How does a small protein grip a helical surface where leucines and cysteines lie between charged side chains? It has to cover the greasy groups while giving arginine and aspartate acceptable neighbours in place of water. That is the problem posed by this site on Armadillo repeat-containing protein 5 from Archelosauria. Every structure and every effect on binding described here is a computed prediction, and none is measured.

The target sequence is: MAAAAGGSCPAESLGYCLAQLRGGAEPALGRALLALRTRHIKQPGGIERFRARGGLGPLLGLLAGALRPRRTLDLALSILGNCCTEGGSRAQVRELGGIPSLGE

The starting design, a 70-residue minibinder, is: MSEDERLTKKALKIFKTLAENSEDPEAKRKLEETYRELKEKGDPKVALRLFADKEIQKHIIKVIERMNSQ

The predicted pose of the binder on its target:
Amino acid sequence: MAAAAGGSCPAESLGYCLAQLRGGAEPALGRALLALRTRHIKQPGGIERFRARGGLGPLLGLLAGALRPRRTLDLALSILGNCCTEGGSRAQVRELGGIPSLGE
Amino acid sequence: MSEDERLTKKALKIFKTLAENSEDPEAKRKLEETYRELKEKGDPKVALRLFADKEIQKHIIKVIERMNSQ
Repeated sequence: MAAAAGGSCPAESLGYCLAQLRGGAEPALGRALLALRTRHIKQPGGIERFRARGGLGPLLGLLAGALRPRRTLDLALSILGNCCTEGGSRAQVRELGGIPSLGE
Repeated sequence: MSEDERLTKKALKIFKTLAENSEDPEAKRKLEETYRELKEKGDPKVALRLFADKEIQKHIIKVIERMNSQ
């Protein structure tokens, strides 16, 4: 499918994921959170772009909901946790897993 | 580790970090209180109450924005 040919898959774009965070339902919401955690947040500057696009408000609103699947809550907490550590890690924006020993 | 235990540990780290970086004494107090209660009870529902507090949500956003603007 053409969606695989260069990362131009709208269903996994940052914009799509943010829309799902603001008003999506399962299973699309869970997929969007997975894409946020595994692709967008891990990219250099990813946390900054997520925050600048207004992602924190909807993320916190999602965490306030008690009826979410545990996997969805786990993904949301992981994303929030990454947002809380970005300012403390000088290598995180350059590394895939926050591997400081490789941060040359 | 159970899924509830994993969620609780993630929440504990988040609340500790936010409290340490809070400048507003009232918000800091609420975050520290929630951290202690969550650690004592090990129940993720403790965190839900704080996330639902709109004033705390605004504070959390401000703290994260400050942490990432440096």

The binder meets the target through helices 1, 3 and 4. At each step, a script makes a pair of mutations in the best binder so far, called the parent sequence, and the result is compared with that parent.

Step 1, p.Ile14Asn + p.Glu65Phe, is predicted to be strongly damaging. In the parent sequence, Ile14 on helix 1 rests against target Leu77, Leu80 and Gly81, while the binder's Glu65 on helix 4 lies against target Arg51. The variant cannot be placed reliably, so its contacts are unknown. Burying a polar amide among leucines is one plausible cost.

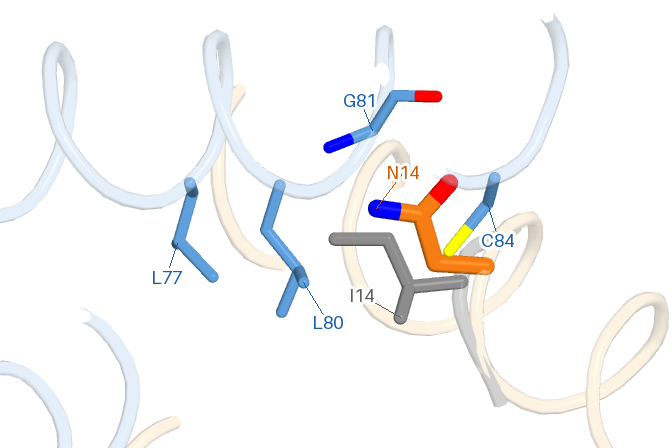
The p.Ile14Asn variant is overlaid on the parent's pose, with the old side chain gray, the new one orange, and target Leu77, Leu80, Gly81 and Cys84 blue. Only one of the repeated predictions is pictured each time, with dashes for its possible hydrogen bonds; the description keeps to bonds found in a majority of the models.

In step 2, p.Leu18Tyr + p.Glu65Arg is also predicted to be severely damaging. Binder Leu18 on helix 1 originally touches target Cys84, and the variant has no dependable bound arrangement. Tyrosine may be too bulky there, and arginine at position 65 could repel target Arg51.

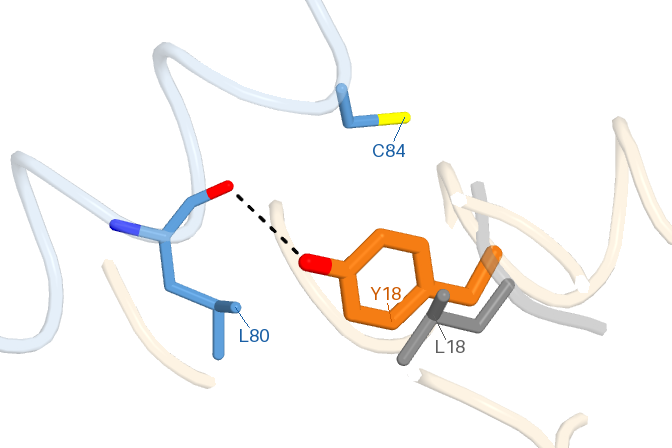
The p.Leu18Tyr mutation is shown beside target Leu80 and Cys84.

Step 3 brings p.Leu7Tyr + p.Met67Pro, predicted to be damaging. On helix 1, binder Leu7 nestles among target Arg70, Leu73, Asp74 and Leu77, whereas tyrosine reaches only Leu73. On helix 4, position 67 trades target Cys84 for Ala91, and binder Asn68 loses its hydrogen bond to the backbone of target Cys83. Proline lacks the backbone hydrogen that helices rely on, so local distortion may contribute.

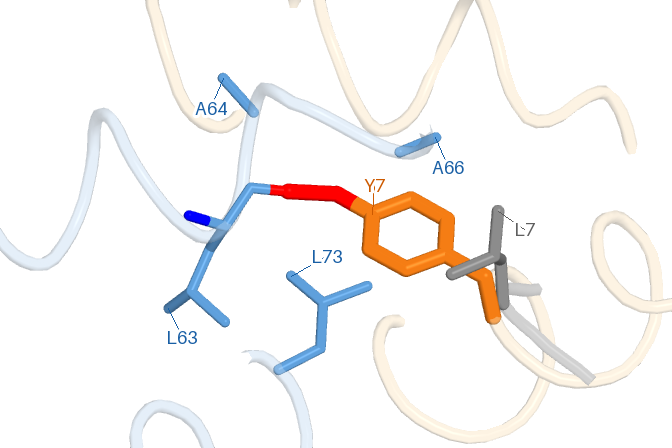
The p.Leu7Tyr mutation appears with target Leu63, Ala64, Ala66 and Leu73, with the old binder overlaid on the new pose.

For step 4, p.Asp4Gln + p.Gln57Phe, the predicted effect is damaging. The parent's Asp4 on helix 1 forms a salt bridge with target Arg70, and its Gln57 on helix 4 touches target Leu60. Neutral glutamine cannot preserve the charge pair, but the variant's placement is too uncertain to show what either new residue does.

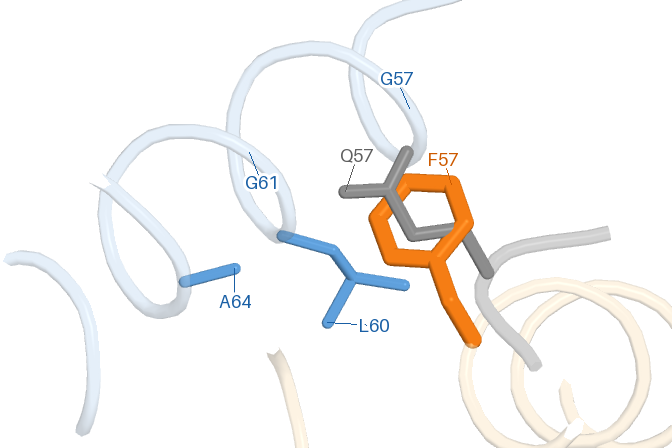
Target Gly57, Leu60, Gly61 and Ala64 are drawn around the binder's p.Gln57Phe mutation.

Step 5, p.Thr17Ile + p.Glu65Asp, is predicted to be strongly advantageous. Binder Thr17 on helix 1 touches target Cys84, and isoleucine extends that contact to Thr85. At position 65, glutamate merely leans on target Arg51, while the shorter aspartate forms a salt bridge with it. Binder Asn68 also settles against that arginine. Added nonpolar coverage and a better placed charge could both help, though their shares cannot be separated. Both mutations enter the parent sequence.

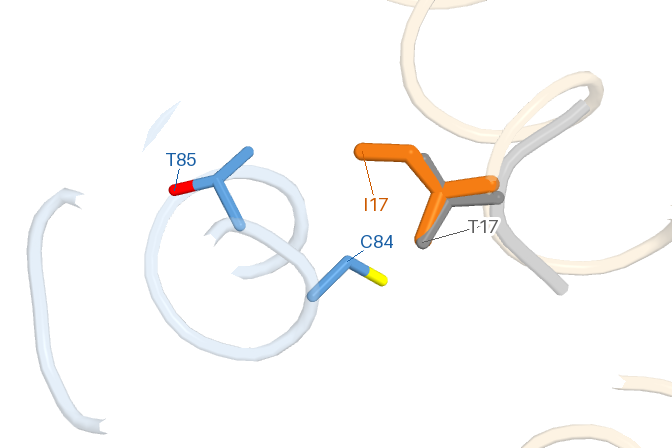
The p.Thr17Ile mutation is shown with target Cys84 and Thr85.

In step 6, p.Ile64Gln + p.Asp65Glu is predicted to be damaging. Binder Ile64 on helix 4 covers target Leu56, Cys83 and Cys84. Glutamine keeps these neighbours and adds hydrogen bonds to target Arg51 and the Cys83 backbone, but the restored glutamate loses the salt bridge. Binder Asn68 shifts its hydrogen bond from target Cys83 to Arg51, and binder Ile61 leaves target Leu56. The new hydrogen bonds apparently do not repay what is lost.

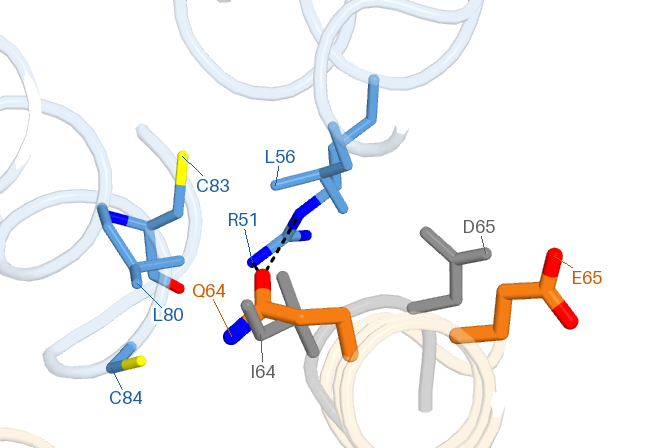
The p.Ile64Gln + p.Asp65Glu pair appears with target Arg51, Leu56, Leu80, Cys83 and Cys84.

Step 7 introduces p.Leu7Ile + p.Asn68His, predicted to be tolerated, with essentially no change. Isoleucine retains target Arg70, Asp74 and Leu77 but misses Leu73. Histidine on helix 4 keeps the contact with target Arg51 and the bond to the Cys83 backbone, and also reaches Ile47 and Gly87. Each seems to do much the same job as its predecessor, and neither is carried forward.

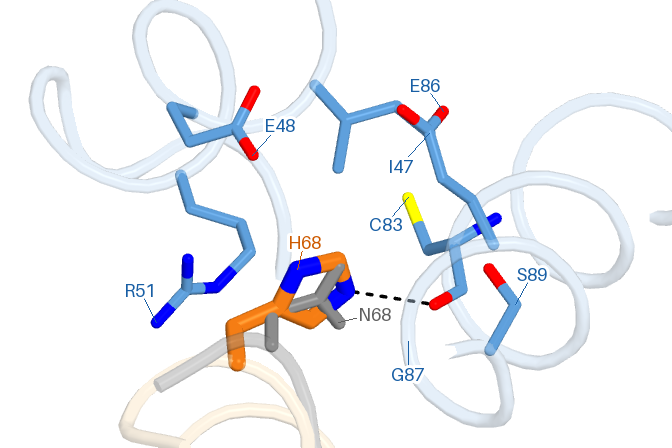
The p.Asn68His mutation is drawn among target residues including Ile47, Arg51, Cys83 and Gly87.

With p.Asp4Leu + p.Ala52Leu, step 8 is predicted to be highly damaging. Position 4 loses its salt bridge to target Arg70 and finds no lasting replacement. On helix 3, leucine presses against target Ala64, which binder Ala52 only grazes. Meanwhile, binder Phe51 loses target Leu77 and binder Ile61 loses target Leu60, suggesting that the added bulk, the missing charge or both unsettle the wider fit.

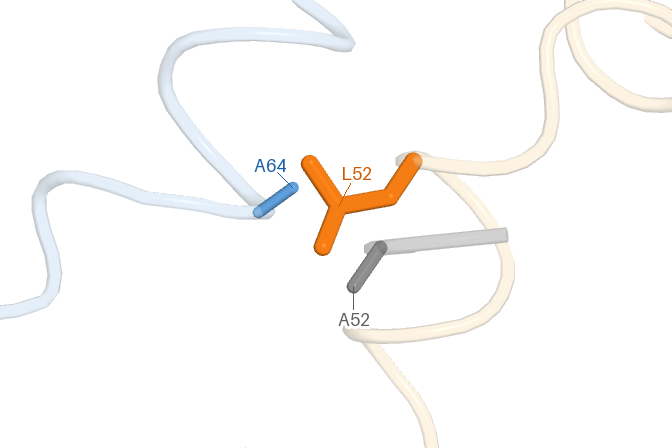
The p.Ala52Leu mutation is shown next to target Ala64.

Step 9, p.Lys10His + p.Asp65Trp, is predicted to be severely damaging. Binder Lys10 on helix 1 pairs with the charge of target Asp74, hydrogen-bonds to Ser78 and lies along Leu77. No trustworthy pose emerges for the variant. Histidine is shorter and mostly neutral, and tryptophan offers target Arg51 no negative charge, so both salt bridges are probably forfeited.

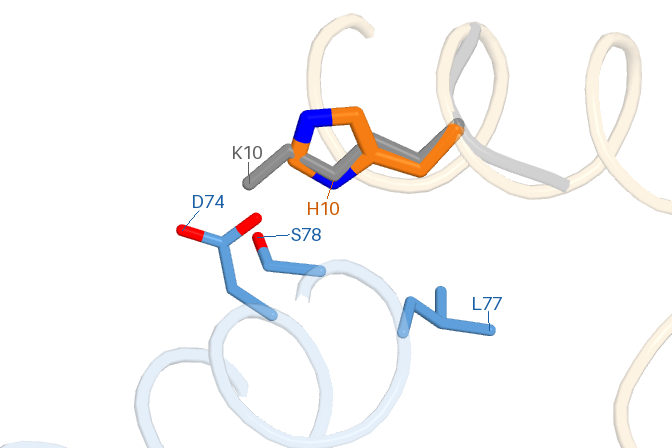
The p.Lys10His variant is overlaid on the parent's pose beside target Asp74, Leu77 and Ser78.

At step 10, p.Lys10Glu + p.Asn21Tyr is predicted to be strongly damaging. Glutamate still touches target Leu77 but loses Asp74 and Ser78. Farther along helix 1, tyrosine gives a previously unengaged position contact with target Gly88 and Ala91, including a hydrogen bond to the Gly88 backbone. Placing an acid near target Asp74 plausibly outweighs any benefit from these additions.

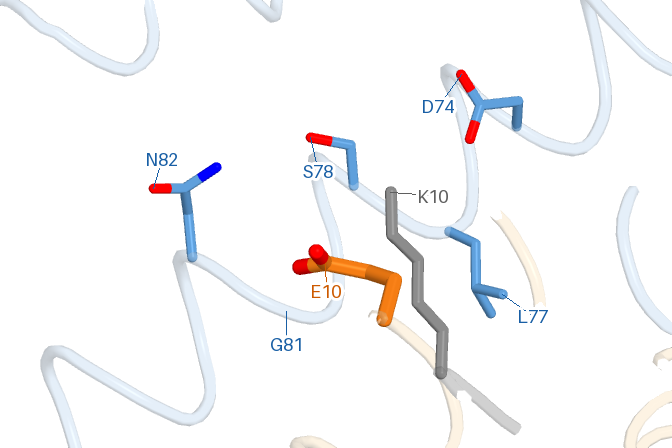
The p.Lys10Glu mutation appears with target Asp74, Leu77, Ser78, Gly81 and Asn82.

Step 11 combines p.Ile14Asp + p.Ser69Arg and is predicted to be highly damaging. Of isoleucine's target neighbours, aspartate keeps only Leu80. In the binder's tail, Ser69 just brushes target Arg51, and its replacement has no consistent partner. A likely penalty is stripping water from a carboxylate at position 14 with no positive charge to meet it.

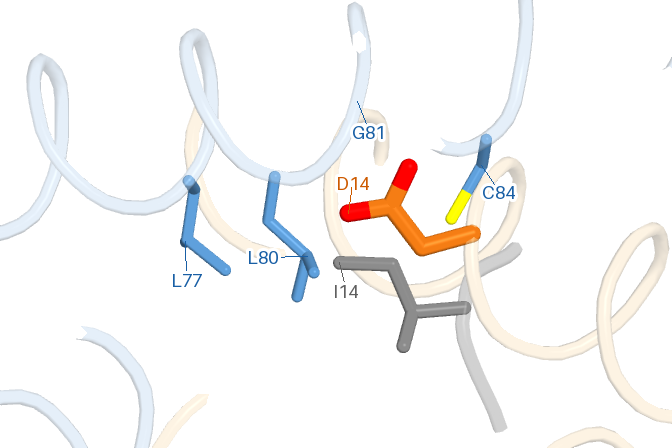
Target Leu77, Leu80, Gly81 and Cys84 frame the p.Ile14Asp mutation.

For step 12, p.Ile17Gln + p.Ile64Ser, the predicted effect is severely damaging. Glutamine keeps target Thr85 but releases Cys84. Serine also loses target Cys84 and only skims Arg51, Leu56 and Cys83. Together, these polar replacements appear to remove nonpolar cover from the same patch.

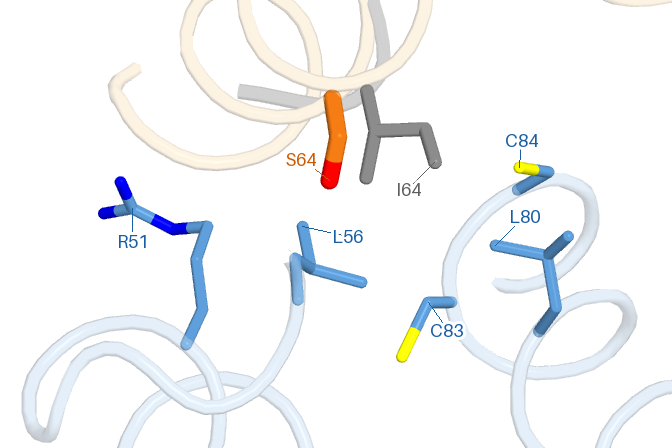
The p.Ile64Ser mutation is shown with target Arg51, Leu56, Leu80, Cys83 and Cys84.

Step 13, p.Asp4Trp + p.Ile61Tyr, is predicted to be strongly damaging. Tryptophan lies against target Arg70 without replacing the salt bridge. On helix 4, tyrosine preserves isoleucine's contacts with target Leu56 and Leu60 and adds a hydrogen bond to the Gly57 backbone, but binder Leu18 loses target Cys84. Both the missing charge and the bulk of the rings are possible causes.

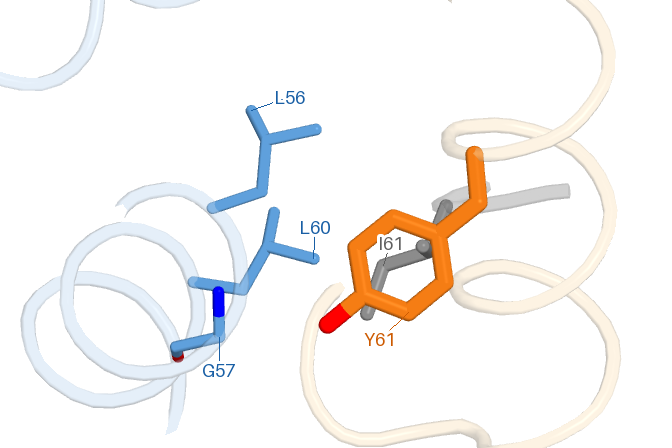
The p.Ile61Tyr mutation is drawn beside target Leu56, Gly57 and Leu60.

In step 14, p.Pro44Ile + p.Leu48Asn is predicted to be advantageous. Both positions lie on helix 3. Binder Pro44 has no persistent target contact, and isoleucine only lightly meets target Arg70 and Leu77. Asparagine keeps leucine's contact with target Ala66 and adds a hydrogen bond to the Leu63 backbone. That bond may help anchor the helix, and removing proline may change its shape favorably. Both mutations join the parent sequence.

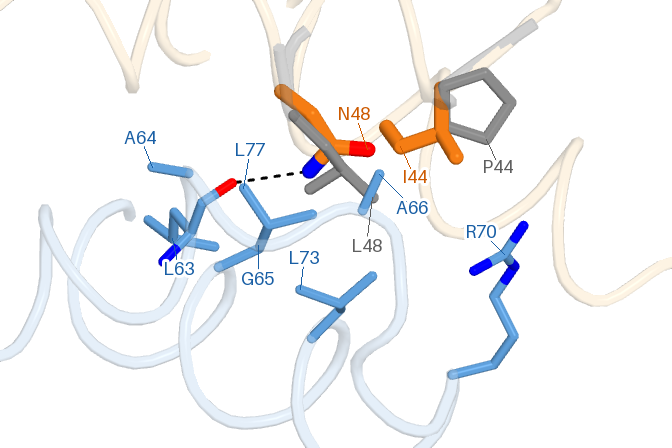
The p.Pro44Ile + p.Leu48Asn pair appears with target residues including Leu63, Ala66, Arg70 and Leu77.

Step 15, p.Ser69Leu + p.Gln70Asn, is predicted to be tolerated, leaving the design about level. In the binder's tail, leucine grazes target Arg90 where serine has no regular partner. Shortening binder Gln70 exchanges a hydrogen bond to target Arg94 for faint contact with Arg90 and Arg94. Binder Asn68 also loses its bond to target Cys83, which suggests that these terminal hydrogen bonds are dispensable. The parent sequence stays as it is.

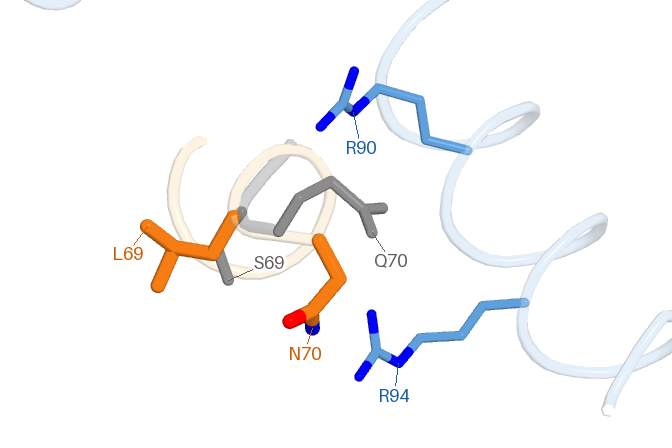
The p.Ser69Leu + p.Gln70Asn pair is shown near target Arg90 and Arg94.

With p.Asp4Tyr + p.Ile14Phe, step 16 is predicted to be highly damaging. Tyrosine touches target Arg70 with no salt bridge, while phenylalanine keeps target Leu80 but trades Leu77 and Gly81 for Cys84. Binder Leu18 loses that cysteine, and binder Asn48 lets go of target Leu63 and Ala66. Although phenylalanine is nonpolar, it may be too large for position 14.

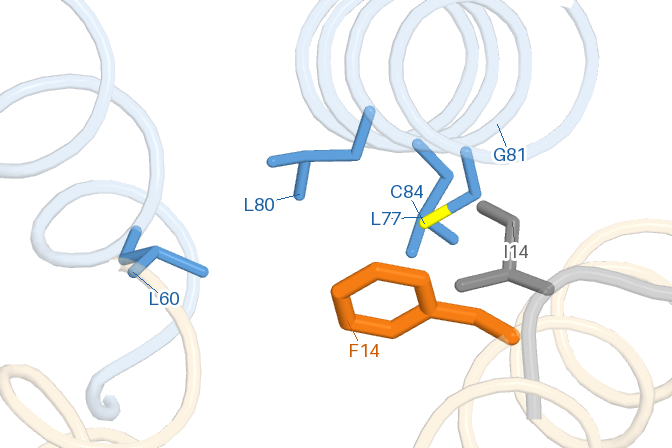
The p.Ile14Phe mutation appears among target Leu60, Leu77, Leu80, Gly81 and Cys84.

Step 17 makes p.Leu7Phe + p.Ala11Arg, predicted to be severely damaging. Phenylalanine retains only target Asp74, giving up Arg70, Leu73 and Leu77. One turn along helix 1, arginine leans on target Leu77, which binder Ala11 scarcely reaches. The ring seems to fit poorly, as tyrosine does in step 3, and a long charged residue against leucine may add to the cost.

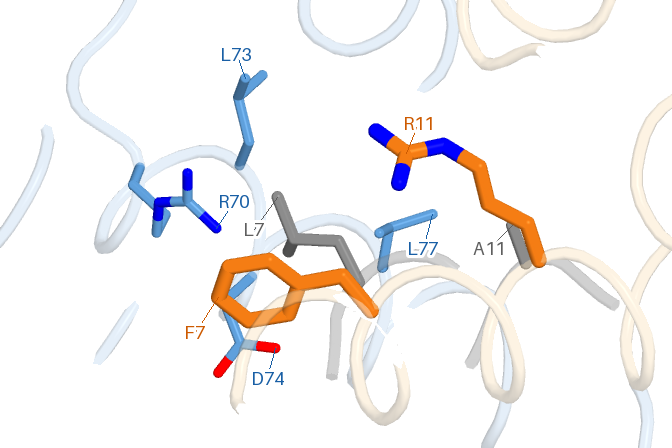
Target Arg70, Leu73, Asp74 and Leu77 are drawn with p.Leu7Phe + p.Ala11Arg.

In step 18, p.Glu3Lys + p.Ile14Val is predicted to be tolerated, with little net difference. Near the start of helix 1, binder Glu3 rests on target Arg70, which lysine hardly reaches. Valine keeps only target Leu80, but binder Ala11 now meets target Leu77, perhaps compensating. Aspartate keeps the same leucine in step 11, so nonpolar character may matter more here than reach. The parent sequence is retained.

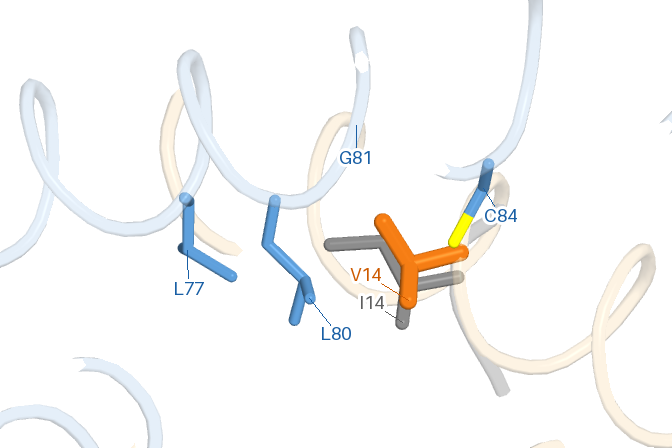
The p.Ile14Val mutation is shown with target Leu77, Leu80, Gly81 and Cys84.

The best design overall comes from step 14 and carries p.Thr17Ile + p.Pro44Ile + p.Leu48Asn + p.Glu65Asp. Together these are predicted to be strongly advantageous over the start, and the interface is modelled with confidence.

Its sequence is: MSEDERLTKKALKIFKILAENSEDPEAKRKLEETYRELKEKGDIKVANRLFADKEIQKHIIKVIDRMNSQ

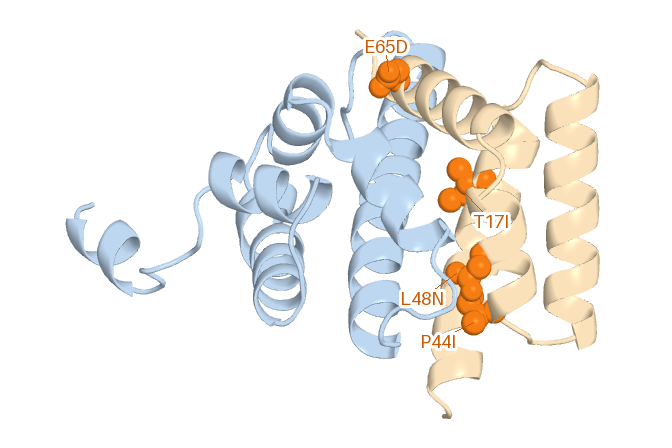
The whole final complex shows the target in pale blue and the binder in pale orange, with side chains that differ from the start as orange spheres.

The predictions favor a nonpolar centre with closely matched shapes. Binder Leu7, Ile14 and Phe51 cover the region around target Leu77 and Leu80, and binder Ile60 and Ile61 meet target Leu60. Binder Ile17, Leu18, Ile64 and Met67 gather around target Cys84. Aliphatic side chains appear to suit positions 7, 14, 17, 18, 61 and 64, with room for conservative exchanges such as isoleucine at 7 or valine at 14.

Around that centre, the models favor complementary polar groups: binder Asp4 facing target Arg70, binder Arg6 and Lys10 facing target Asp74, binder Asp65 facing target Arg51, and binder Asn48 reaching the backbone of target Leu63. Binder positions 3 and 68 to 70 look more forgiving.

Because the mutations come in pairs, these individual preferences remain inferences, and those for unchanged residues such as binder Arg6 and Phe51 rest on contacts alone. Overall, the predictions argue against removing or reversing the salt-bridging charges, putting polar groups at binder positions 14 or 64, introducing proline into helix 4, and forcing aromatic rings into sites that leucine or isoleucine already fills.